# Reading a Helical Binder Against Acyl Carrier Protein

The surface the binder covers on acyl carrier protein is a greasy strip edged with acidic residues, with a lysine near one end. The protein, here from Bacteroidia, carries growing acyl chains during fatty acid synthesis. Both the structures and the verdicts below are computed, not measured; whether any design truly binds is unknown.

Target, acyl carrier protein: MITKDKVQSKLIDFLCCQFLVEESDIELEESLIDTGIIDSMGLIEIAFYIEKEYSFKVTEVMMNSANFGSVYKIVDFITNQSLLLGRIG

Starting binder, 86 residues: SLEELEEKFKSIVRKLKKRYDVSDDDIEEIEDLLDVFLDKLDDDNDEPNEKLMIKAIFILRDALESGDLESFVEDINKIIDDLDNN

On the target, Met41, Ile44 and Phe48 form the greasy strip. Asp39, Glu45, Glu51 and Glu60 supply negative charge, and Lys57 supplies positive charge. The binder lays its helices 1 and 3 across this strip. In each round, mutations are made in the parent sequence, the best design so far. What would you expect each time?

## Round 1: Phe9→Met and Arg61→Tyr

On helix 1, binder Phe9 only grazes target Met41. On helix 3, Arg61 lies over Phe48 and Lys57, forms a salt bridge with Glu51 and hydrogen-bonds to the backbone of Val58, despite sitting near the like charge of Lys57. Can methionine and tyrosine replace them?

Prediction: computed binding goes down sharply, and the parent sequence stands. The model finds no dependable docked arrangement, so there are no new contacts to read. A likely factor is that tyrosine lacks the positive charge that pairs with Glu51, though the two mutations are not separated.

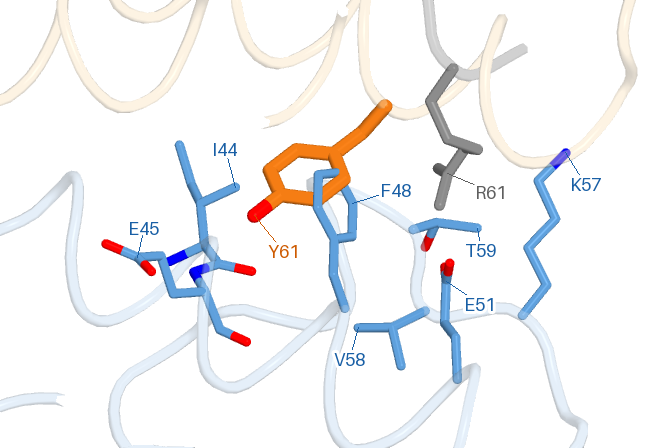
Arg61→Tyr laid onto the earlier pose, old side chain gray, new one orange, and target residues including Phe48, Glu51 and Lys57 blue. Here and below, any dashes link polar atoms that lie close in one sampled model; the text goes by what most predictions agree on, which may be fewer bonds.

## Round 2: Phe58→Asn and Asp62→Asn

Both sites are on helix 3. Phe58 packs against target Phe48, Glu60 and Met63, while Asp62 forms a salt bridge with Lys57. What happens if both become asparagine?

Prediction: the pair is strongly deleterious, and the parent sequence is kept. Again no trustworthy pose emerges. Asparagine is small and polar where Phe58 was large and greasy, and it has no charge to offer Lys57; either loss could contribute.

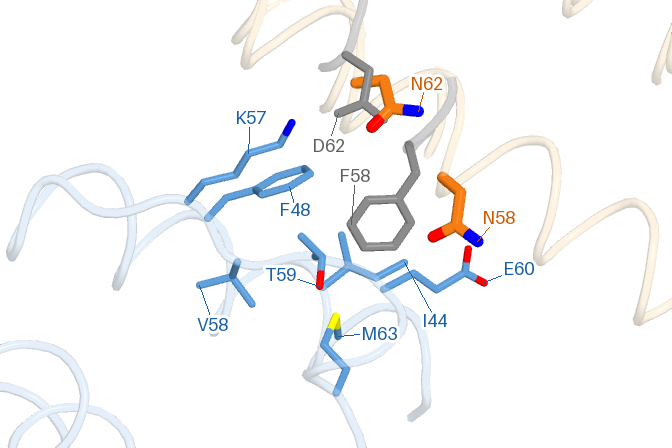
Phe58→Asn and Asp62→Asn laid onto the earlier pose, near target Phe48, Lys57, Glu60 and Met63.

## Round 3: Lys15→Arg, Leu16→Ala and Glu65→Asp

On helix 1, Lys15 forms a salt bridge with target Glu45, and Leu16 packs on Phe48. On helix 3, Glu65 just brushes Lys57. Two of these mutations preserve charge, and one trims a greasy side chain. Is that tolerable?

Prediction: the trio comes out far behind, so nothing is carried forward. The docking is too uncertain to show contacts. The suspect is alanine, which offers Phe48 much less greasy surface than leucine, but the bundle cannot prove it.

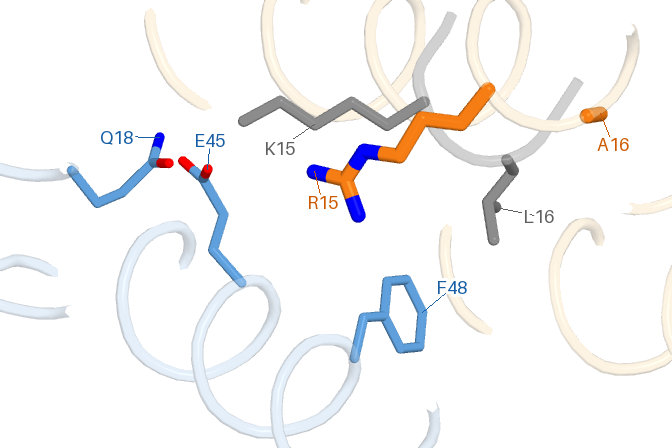
Lys15→Arg and Leu16→Ala laid onto the earlier pose, near target Gln18, Glu45 and Phe48.

## Round 4: Lys17→Phe, Pro48→Ile and Ala56→Val

Lys17 on helix 1 and Pro48 and Ala56 on helix 3 have no steady contact with the target. Does changing them matter?

Prediction: the set is neutral, and the parent sequence stays unchanged. The new residues make no steady target contact either, which fits the flat result.

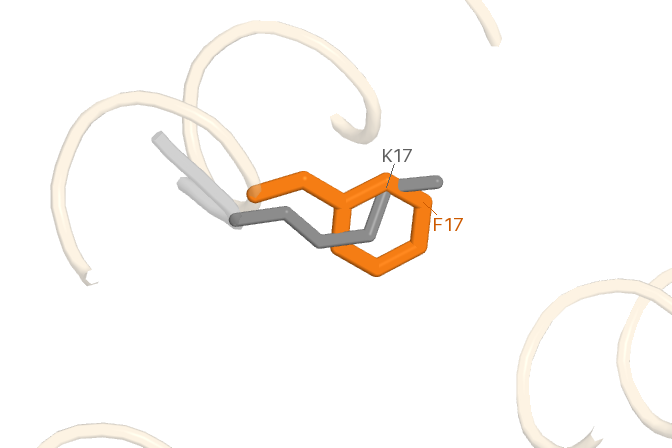
Lys17→Phe, with no target residue close enough to be drawn.

## Round 5: Leu16→Ile and Glu65→Arg

Leu16 packs on target Phe48; Glu65 lightly touches Lys57. What if the first changes only its shape, and the second reverses its charge?

Prediction: this version ranks worse, though not drastically, and is set aside. Ile16 still packs on Phe48, and Ile54 gains contact with Met41. Arg65 now rests against Lys57, and two positive charges side by side are a plausible cost.

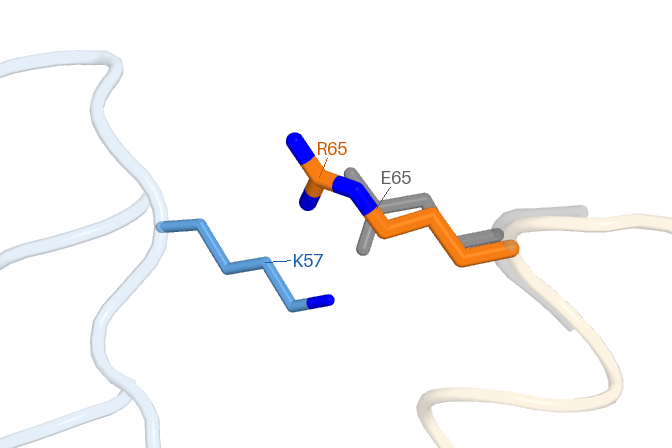
Glu65→Arg beside target Lys57.

## Round 6: Ile54→Val, Lys55→His and Phe58→Trp

All three sites are on helix 3. Ile54 packs on target Ile44, Lys55 has no steady contact, and Phe58 covers Phe48, Glu60 and Met63. Is there room for a bigger ring at 58?

Prediction: the trio is beneficial, and all three mutations enter the parent sequence. Trp58 now reaches Ile44, Ala47, Phe48, Val58, Thr59, Glu60 and Met63. Val54 touches Ser40 and Ile44, and His55 hydrogen-bonds to Glu60. Phe9 now packs on Met41, and Glu50 hydrogen-bonds to Ser40. Meanwhile Ile57 loses Phe48, Arg61 loses its packing on Lys57, and Asp62 loses its salt bridge there. Tryptophan's larger aromatic surface probably helps, but the credit remains shared.

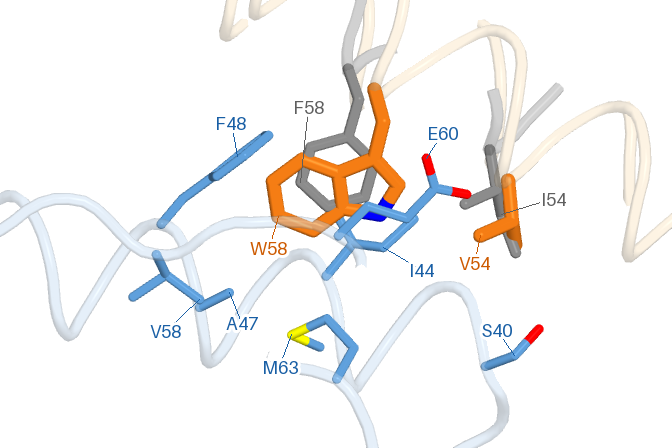
Phe58→Trp and Ile54→Val, near target Ser40, Ile44, Ala47, Phe48, Val58, Glu60 and Met63.

## Round 7: Arg19→Ser, Glu28→Gln and Arg61→His

Arg19 on helix 1 and Arg61 on helix 3 both form salt bridges with target Glu51. Arg61 also packs on Phe48 and hydrogen-bonds to the backbone of Val58. Glu28, on helix 2, has no steady contact. Can the target spare those arginines?

Prediction: computed binding drops heavily, and the parent sequence holds. No reliable pose is left to inspect. Serine has no charge and histidine is often neutral, so weaker pairing with Glu51 is a reasonable guess.

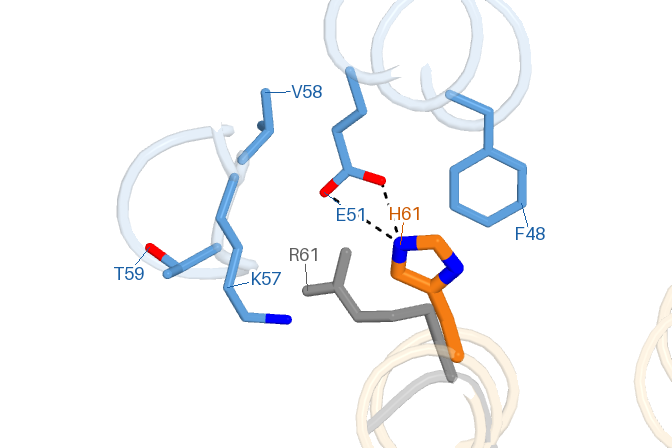
Arg61→His near target Phe48, Glu51, Lys57, Val58 and Thr59.

## Round 8: Leu16→Ile, His55→Arg and Arg61→His

Leu16 packs on target Phe48, His55 hydrogen-bonds to Glu60, and Arg61 holds Glu51, Phe48 and the Val58 backbone. Suppose 55 gains a charge while 61 gives up its arginine. Is that a fair trade?

Prediction: the exchange is severely harmful, and it is not adopted. This time the contacts are visible: Ile16 keeps Phe48, and Arg55 forms a salt bridge with Glu60. His61 still touches Phe48 but has only a hydrogen bond to Glu51, and the Val58 link is gone. Phe9 also loses Met41. The new charge pair evidently doesn't make up for the rest.

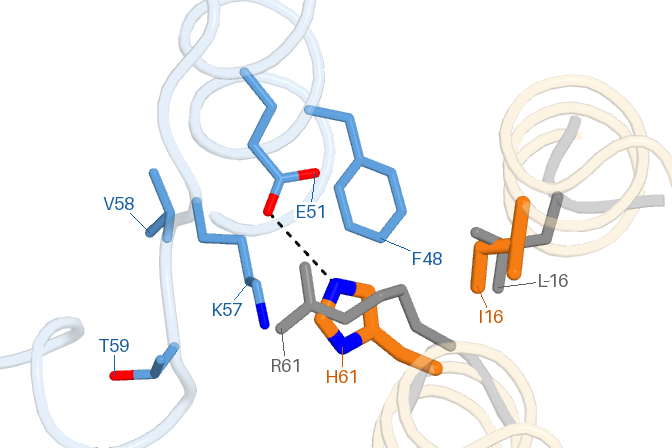
Arg61→His and Leu16→Ile, near target Phe48, Glu51, Lys57, Val58 and Thr59.

## Round 9: Ile12→Leu, Glu50→Ala and Arg61→Gln

On helix 1, Ile12 packs on target Met41, Ile44, Glu45 and Phe48. On helix 3, Glu50 packs on and hydrogen-bonds to Ser40, though near the like charge of Asp39, and Arg61 holds Glu51, Phe48 and Val58. Could glutamine, polar but uncharged, stand in at 61?

Prediction: the combination falls far behind, and the parent sequence survives. The modelled complex is too unsure for contacts to be listed. Glutamine cannot form Arg61's salt bridge, but the other two changes may share the blame.

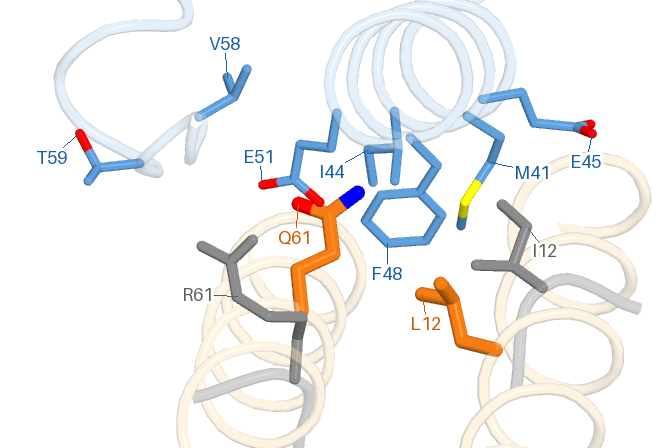
Arg61→Gln and Ile12→Leu laid onto the earlier pose, near target Met41, Ile44, Glu45, Phe48 and Glu51.

## Round 10: Leu5→Phe and Arg61→Glu

Leu5, on helix 1, scarcely meets target Met41. Arg61 forms its salt bridge with Glu51 while sitting close to Lys57. Might a negative residue at 61 turn to the lysine instead?

Prediction: the pair ranks far worse, and neither mutation is retained. No convincing pose appears. Glutamate would put negative charge near Glu51, a likely source of repulsion; Phe5 cannot be judged from this round.

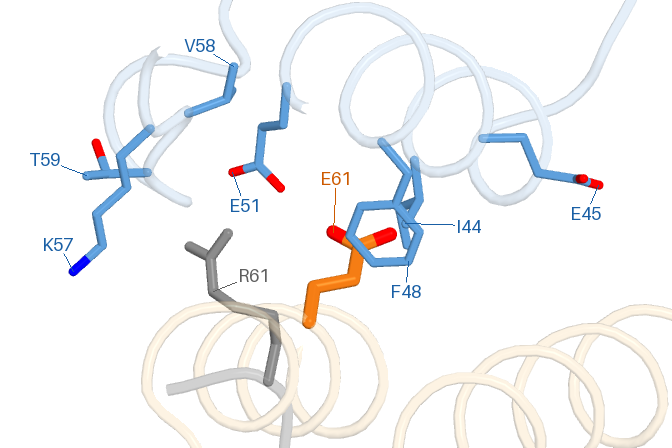
Arg61→Glu laid onto the earlier pose, near target Glu45, Phe48, Glu51, Lys57 and Val58.

## Round 11: Leu5→Trp, Arg19→Lys and Arg61→Met

Leu5 hardly touches target Met41, Arg19 pairs with Glu51, and Arg61 combines that same pairing with packing on Phe48. Would a greasy residue at 61 be enough?

Prediction: strongly deleterious, so the parent sequence remains. Trp5 packs on Asp39 and Met41, and Lys19 keeps its salt bridge. Met61 keeps Phe48 but loses Glu51 and the Val58 backbone. Ile12 loses Glu45, and Trp58 loses Ile44. The missing charge at 61 is again a fair suspect.

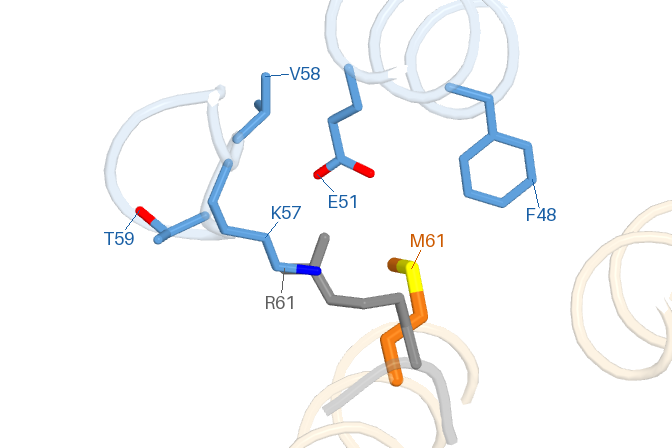
Arg61→Met near target Phe48, Glu51, Lys57, Val58 and Thr59.

## Round 12: Lys8→Thr, Leu16→Asp and Trp58→Leu

On helix 1, Lys8 pairs with target Asp39 and packs on Met41, while Leu16 packs on Phe48. On helix 3, Trp58 spans Ile44 through Met63. What remains if all three change?

Prediction: computed binding goes down by a wide margin, and the trio is dropped. The docked position can't be trusted. Losing a charge at 8, placing a charge against Phe48 and shrinking the ring at 58 are all plausible harms, and they cannot be ranked.

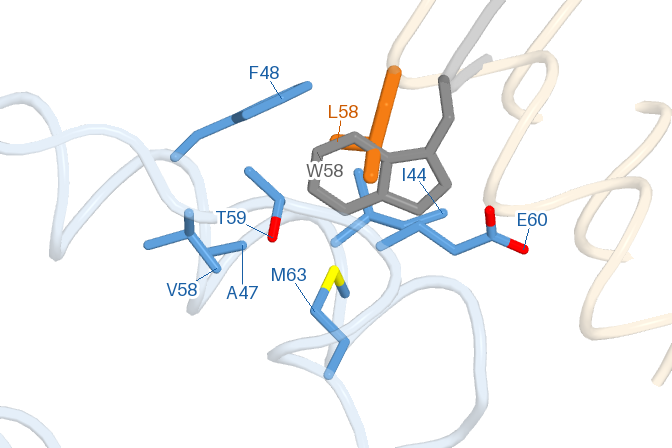
Trp58→Leu near target Ile44, Ala47, Phe48, Val58, Thr59, Glu60 and Met63.

## Round 13: Lys8→Arg, Lys15→Asn and Ile57→Phe

Lys8 pairs with target Asp39, Lys15 pairs with Glu45, and Ile57 on helix 3 packs on Met41 and Ile44. Can arginine at 8 cover for a lost charge at 15?

Prediction: the answer comes out far behind, and the parent sequence goes on. Arg8 does reach both Asp39 and Glu45. Asn15 touches Phe48 instead, and Phe57 swaps Met41 for Phe48. His55 loses Glu60, and Trp58 loses Val58. The contacts alone don't explain so large a fall.

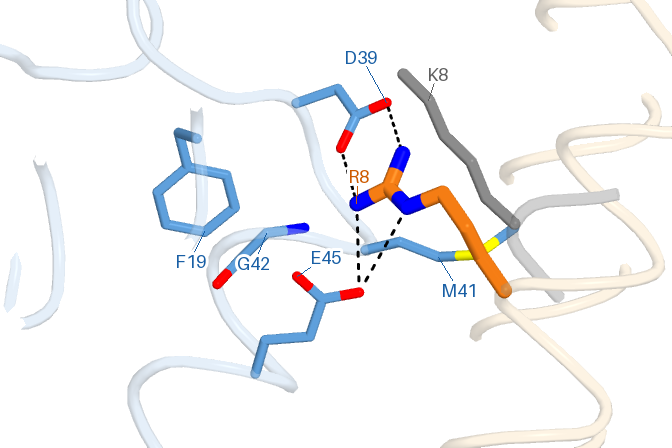
Lys8→Arg near target Phe19, Asp39, Met41, Gly42 and Glu45.

## Round 14: Phe9→Leu, Ile12→Gln and Arg19→Lys

All three lie on helix 1. Phe9 packs on target Met41, Ile12 covers Met41, Ile44, Glu45 and Phe48, and Arg19 pairs with Glu51. Does a polar residue belong at 12?

Prediction: the set is highly harmful, and none of it is kept. Gln12 has only a hydrogen bond to Glu45, Leu9 has no steady contact, and Lys19 keeps its salt bridge. Trp58 also loses Ile44. Lost greasy contact with the strip is the likely reason.

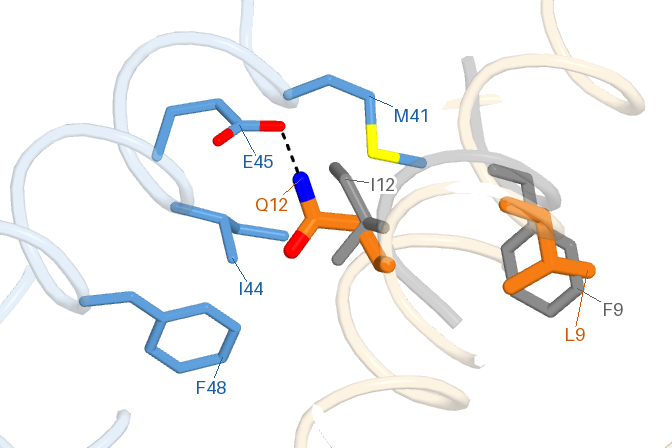
Ile12→Gln and Phe9→Leu, near target Met41, Ile44, Glu45 and Phe48.

## Round 15: Val54→Phe and Trp58→Lys

Val54 packs on target Ser40 and Ile44, and Trp58 has its broad aromatic contact. With Glu60 nearby, could a lysine at 58 pay its way?

Prediction: the pair ranks far worse, leaving the parent sequence in place. No firm pose supports a new salt bridge. Lysine gives up the aromatic surface, and Phe54 may be too bulky; the round doesn't separate them.

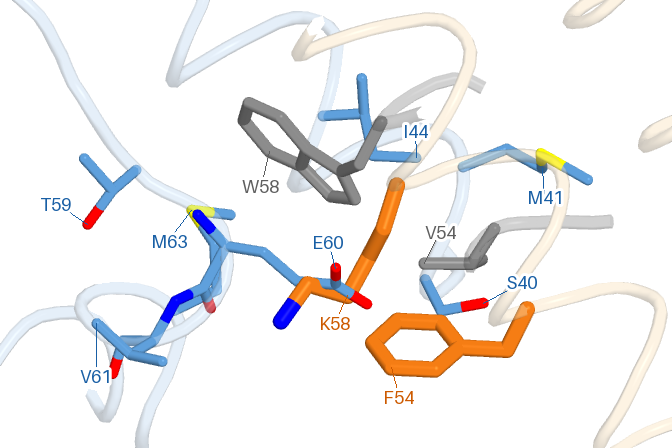
Trp58→Lys and Val54→Phe laid onto the earlier pose, near target Ser40, Met41, Ile44, Glu60 and Met63.

## Round 16: Val54→Ile and Trp58→Phe

These mutations restore the starting residues at 54 and 58 but leave His55. Val54 touches target Ser40 and Ile44; Trp58 spans seven residues. Was that pair worth having?

Prediction: the reversal comes out behind, though not by a large margin, and is declined. Ile54 keeps both contacts, but Phe58 retains only Glu60 and Met63. Ile57 regains Phe48 and Arg61 regains Lys57, while Phe9 loses Met41. The smaller ring's reduced contact is the likeliest reason.

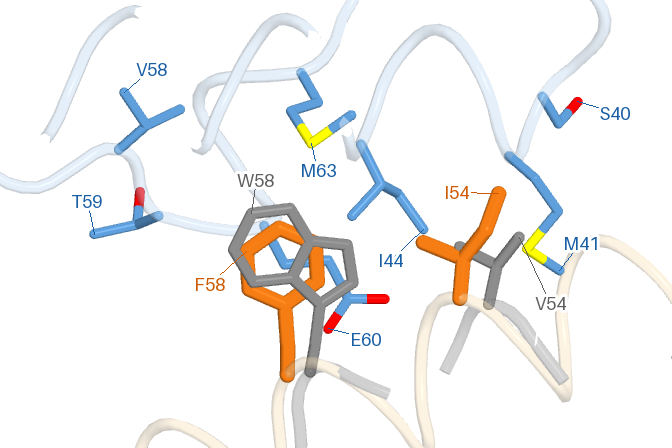
Trp58→Phe and Val54→Ile, near target Ser40, Met41, Ile44, Val58, Thr59, Glu60 and Met63.

## Round 17: Leu5→Phe and Ile12→Val

Both are on helix 1. Leu5 barely meets target Met41, while Ile12 packs on Met41, Ile44, Glu45 and Phe48. What if one greasy residue grows and the other shrinks?

Prediction: the pair is helpful, and both mutations join the parent sequence. Phe5 now packs on Asp39 and Met41. Val12 keeps Met41, Glu45 and Phe48 but gives up Ile44, and Glu50 loses its hydrogen bonds to Ser40. Phe5's added greasy contact may outweigh those losses, though the two changes are not tested apart.

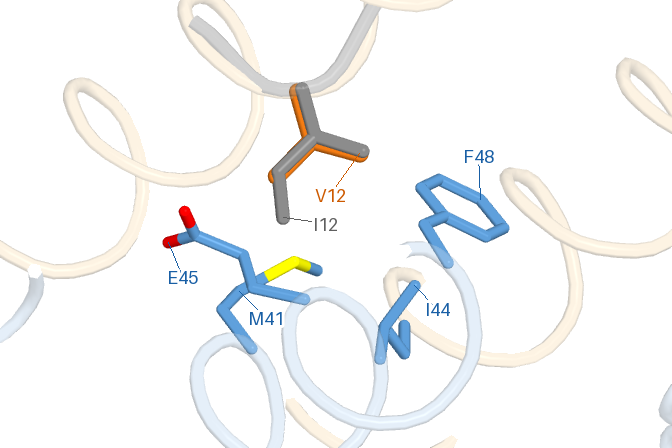
Ile12→Val near target Met41, Ile44, Glu45 and Phe48.

## The design that stands at the end

The best design carries Leu5→Phe, Ile12→Val, Ile54→Val, Lys55→His and Phe58→Trp, and it is predicted to bind far better than the start.

Final binder: SLEEFEEKFKSVVRKLKKRYDVSDDDIEEIEDLLDVFLDKLDDDNDEPNEKLMVHAIWILRDALESGDLESFVEDINKIIDDLDNN

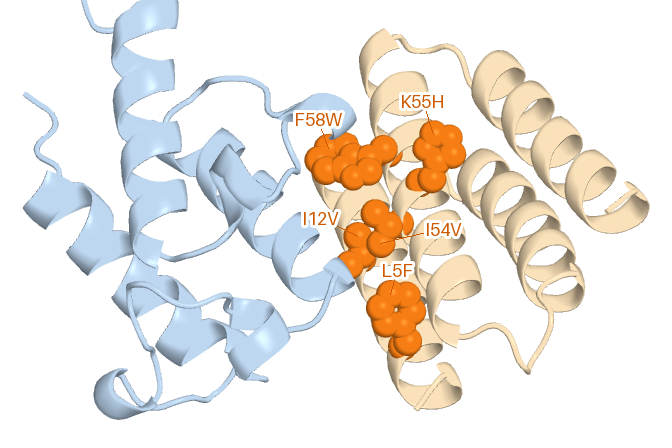
The whole final complex, target pale blue and binder pale orange, with side chains that differ from the start as orange spheres.

## What this target wants from a binder

The predictions favor a broad aromatic side chain at 58: tryptophan leads, phenylalanine trails, and asparagine, leucine and lysine all appear in rounds that fall far behind. They also favor arginine at 61, where tyrosine, histidine, glutamine, glutamate and methionine all accompany large losses. Every one of those came with other mutations, so the case is consistent rather than proven.

Along helix 1, the greasy strip of Met41, Ile44 and Phe48 calls for greasy partners: phenylalanine at 5 and 9, valine at 12 and leucine at 16. On helix 3, valine at 54 and isoleucine at 57 serve the same strip. Phenylalanine at 5 succeeds only alongside Val12, so its own share is uncertain.

The acidic edge calls for positive charge: lysine at 8 for Asp39, lysine at 15 for Glu45, and arginine at 19 for Glu51. Lysine at 19 keeps the salt bridge, but it appears only in losing rounds. His55 adds a hydrogen bond to Glu60.

What to avoid, by the same predictions, is polar or charged residues facing the greasy strip, loss of the positive charge at 61, and extra positive charge beside Lys57. Preserving one contact is no guarantee: several rounds keep a salt bridge or a greasy touch and still fall far behind.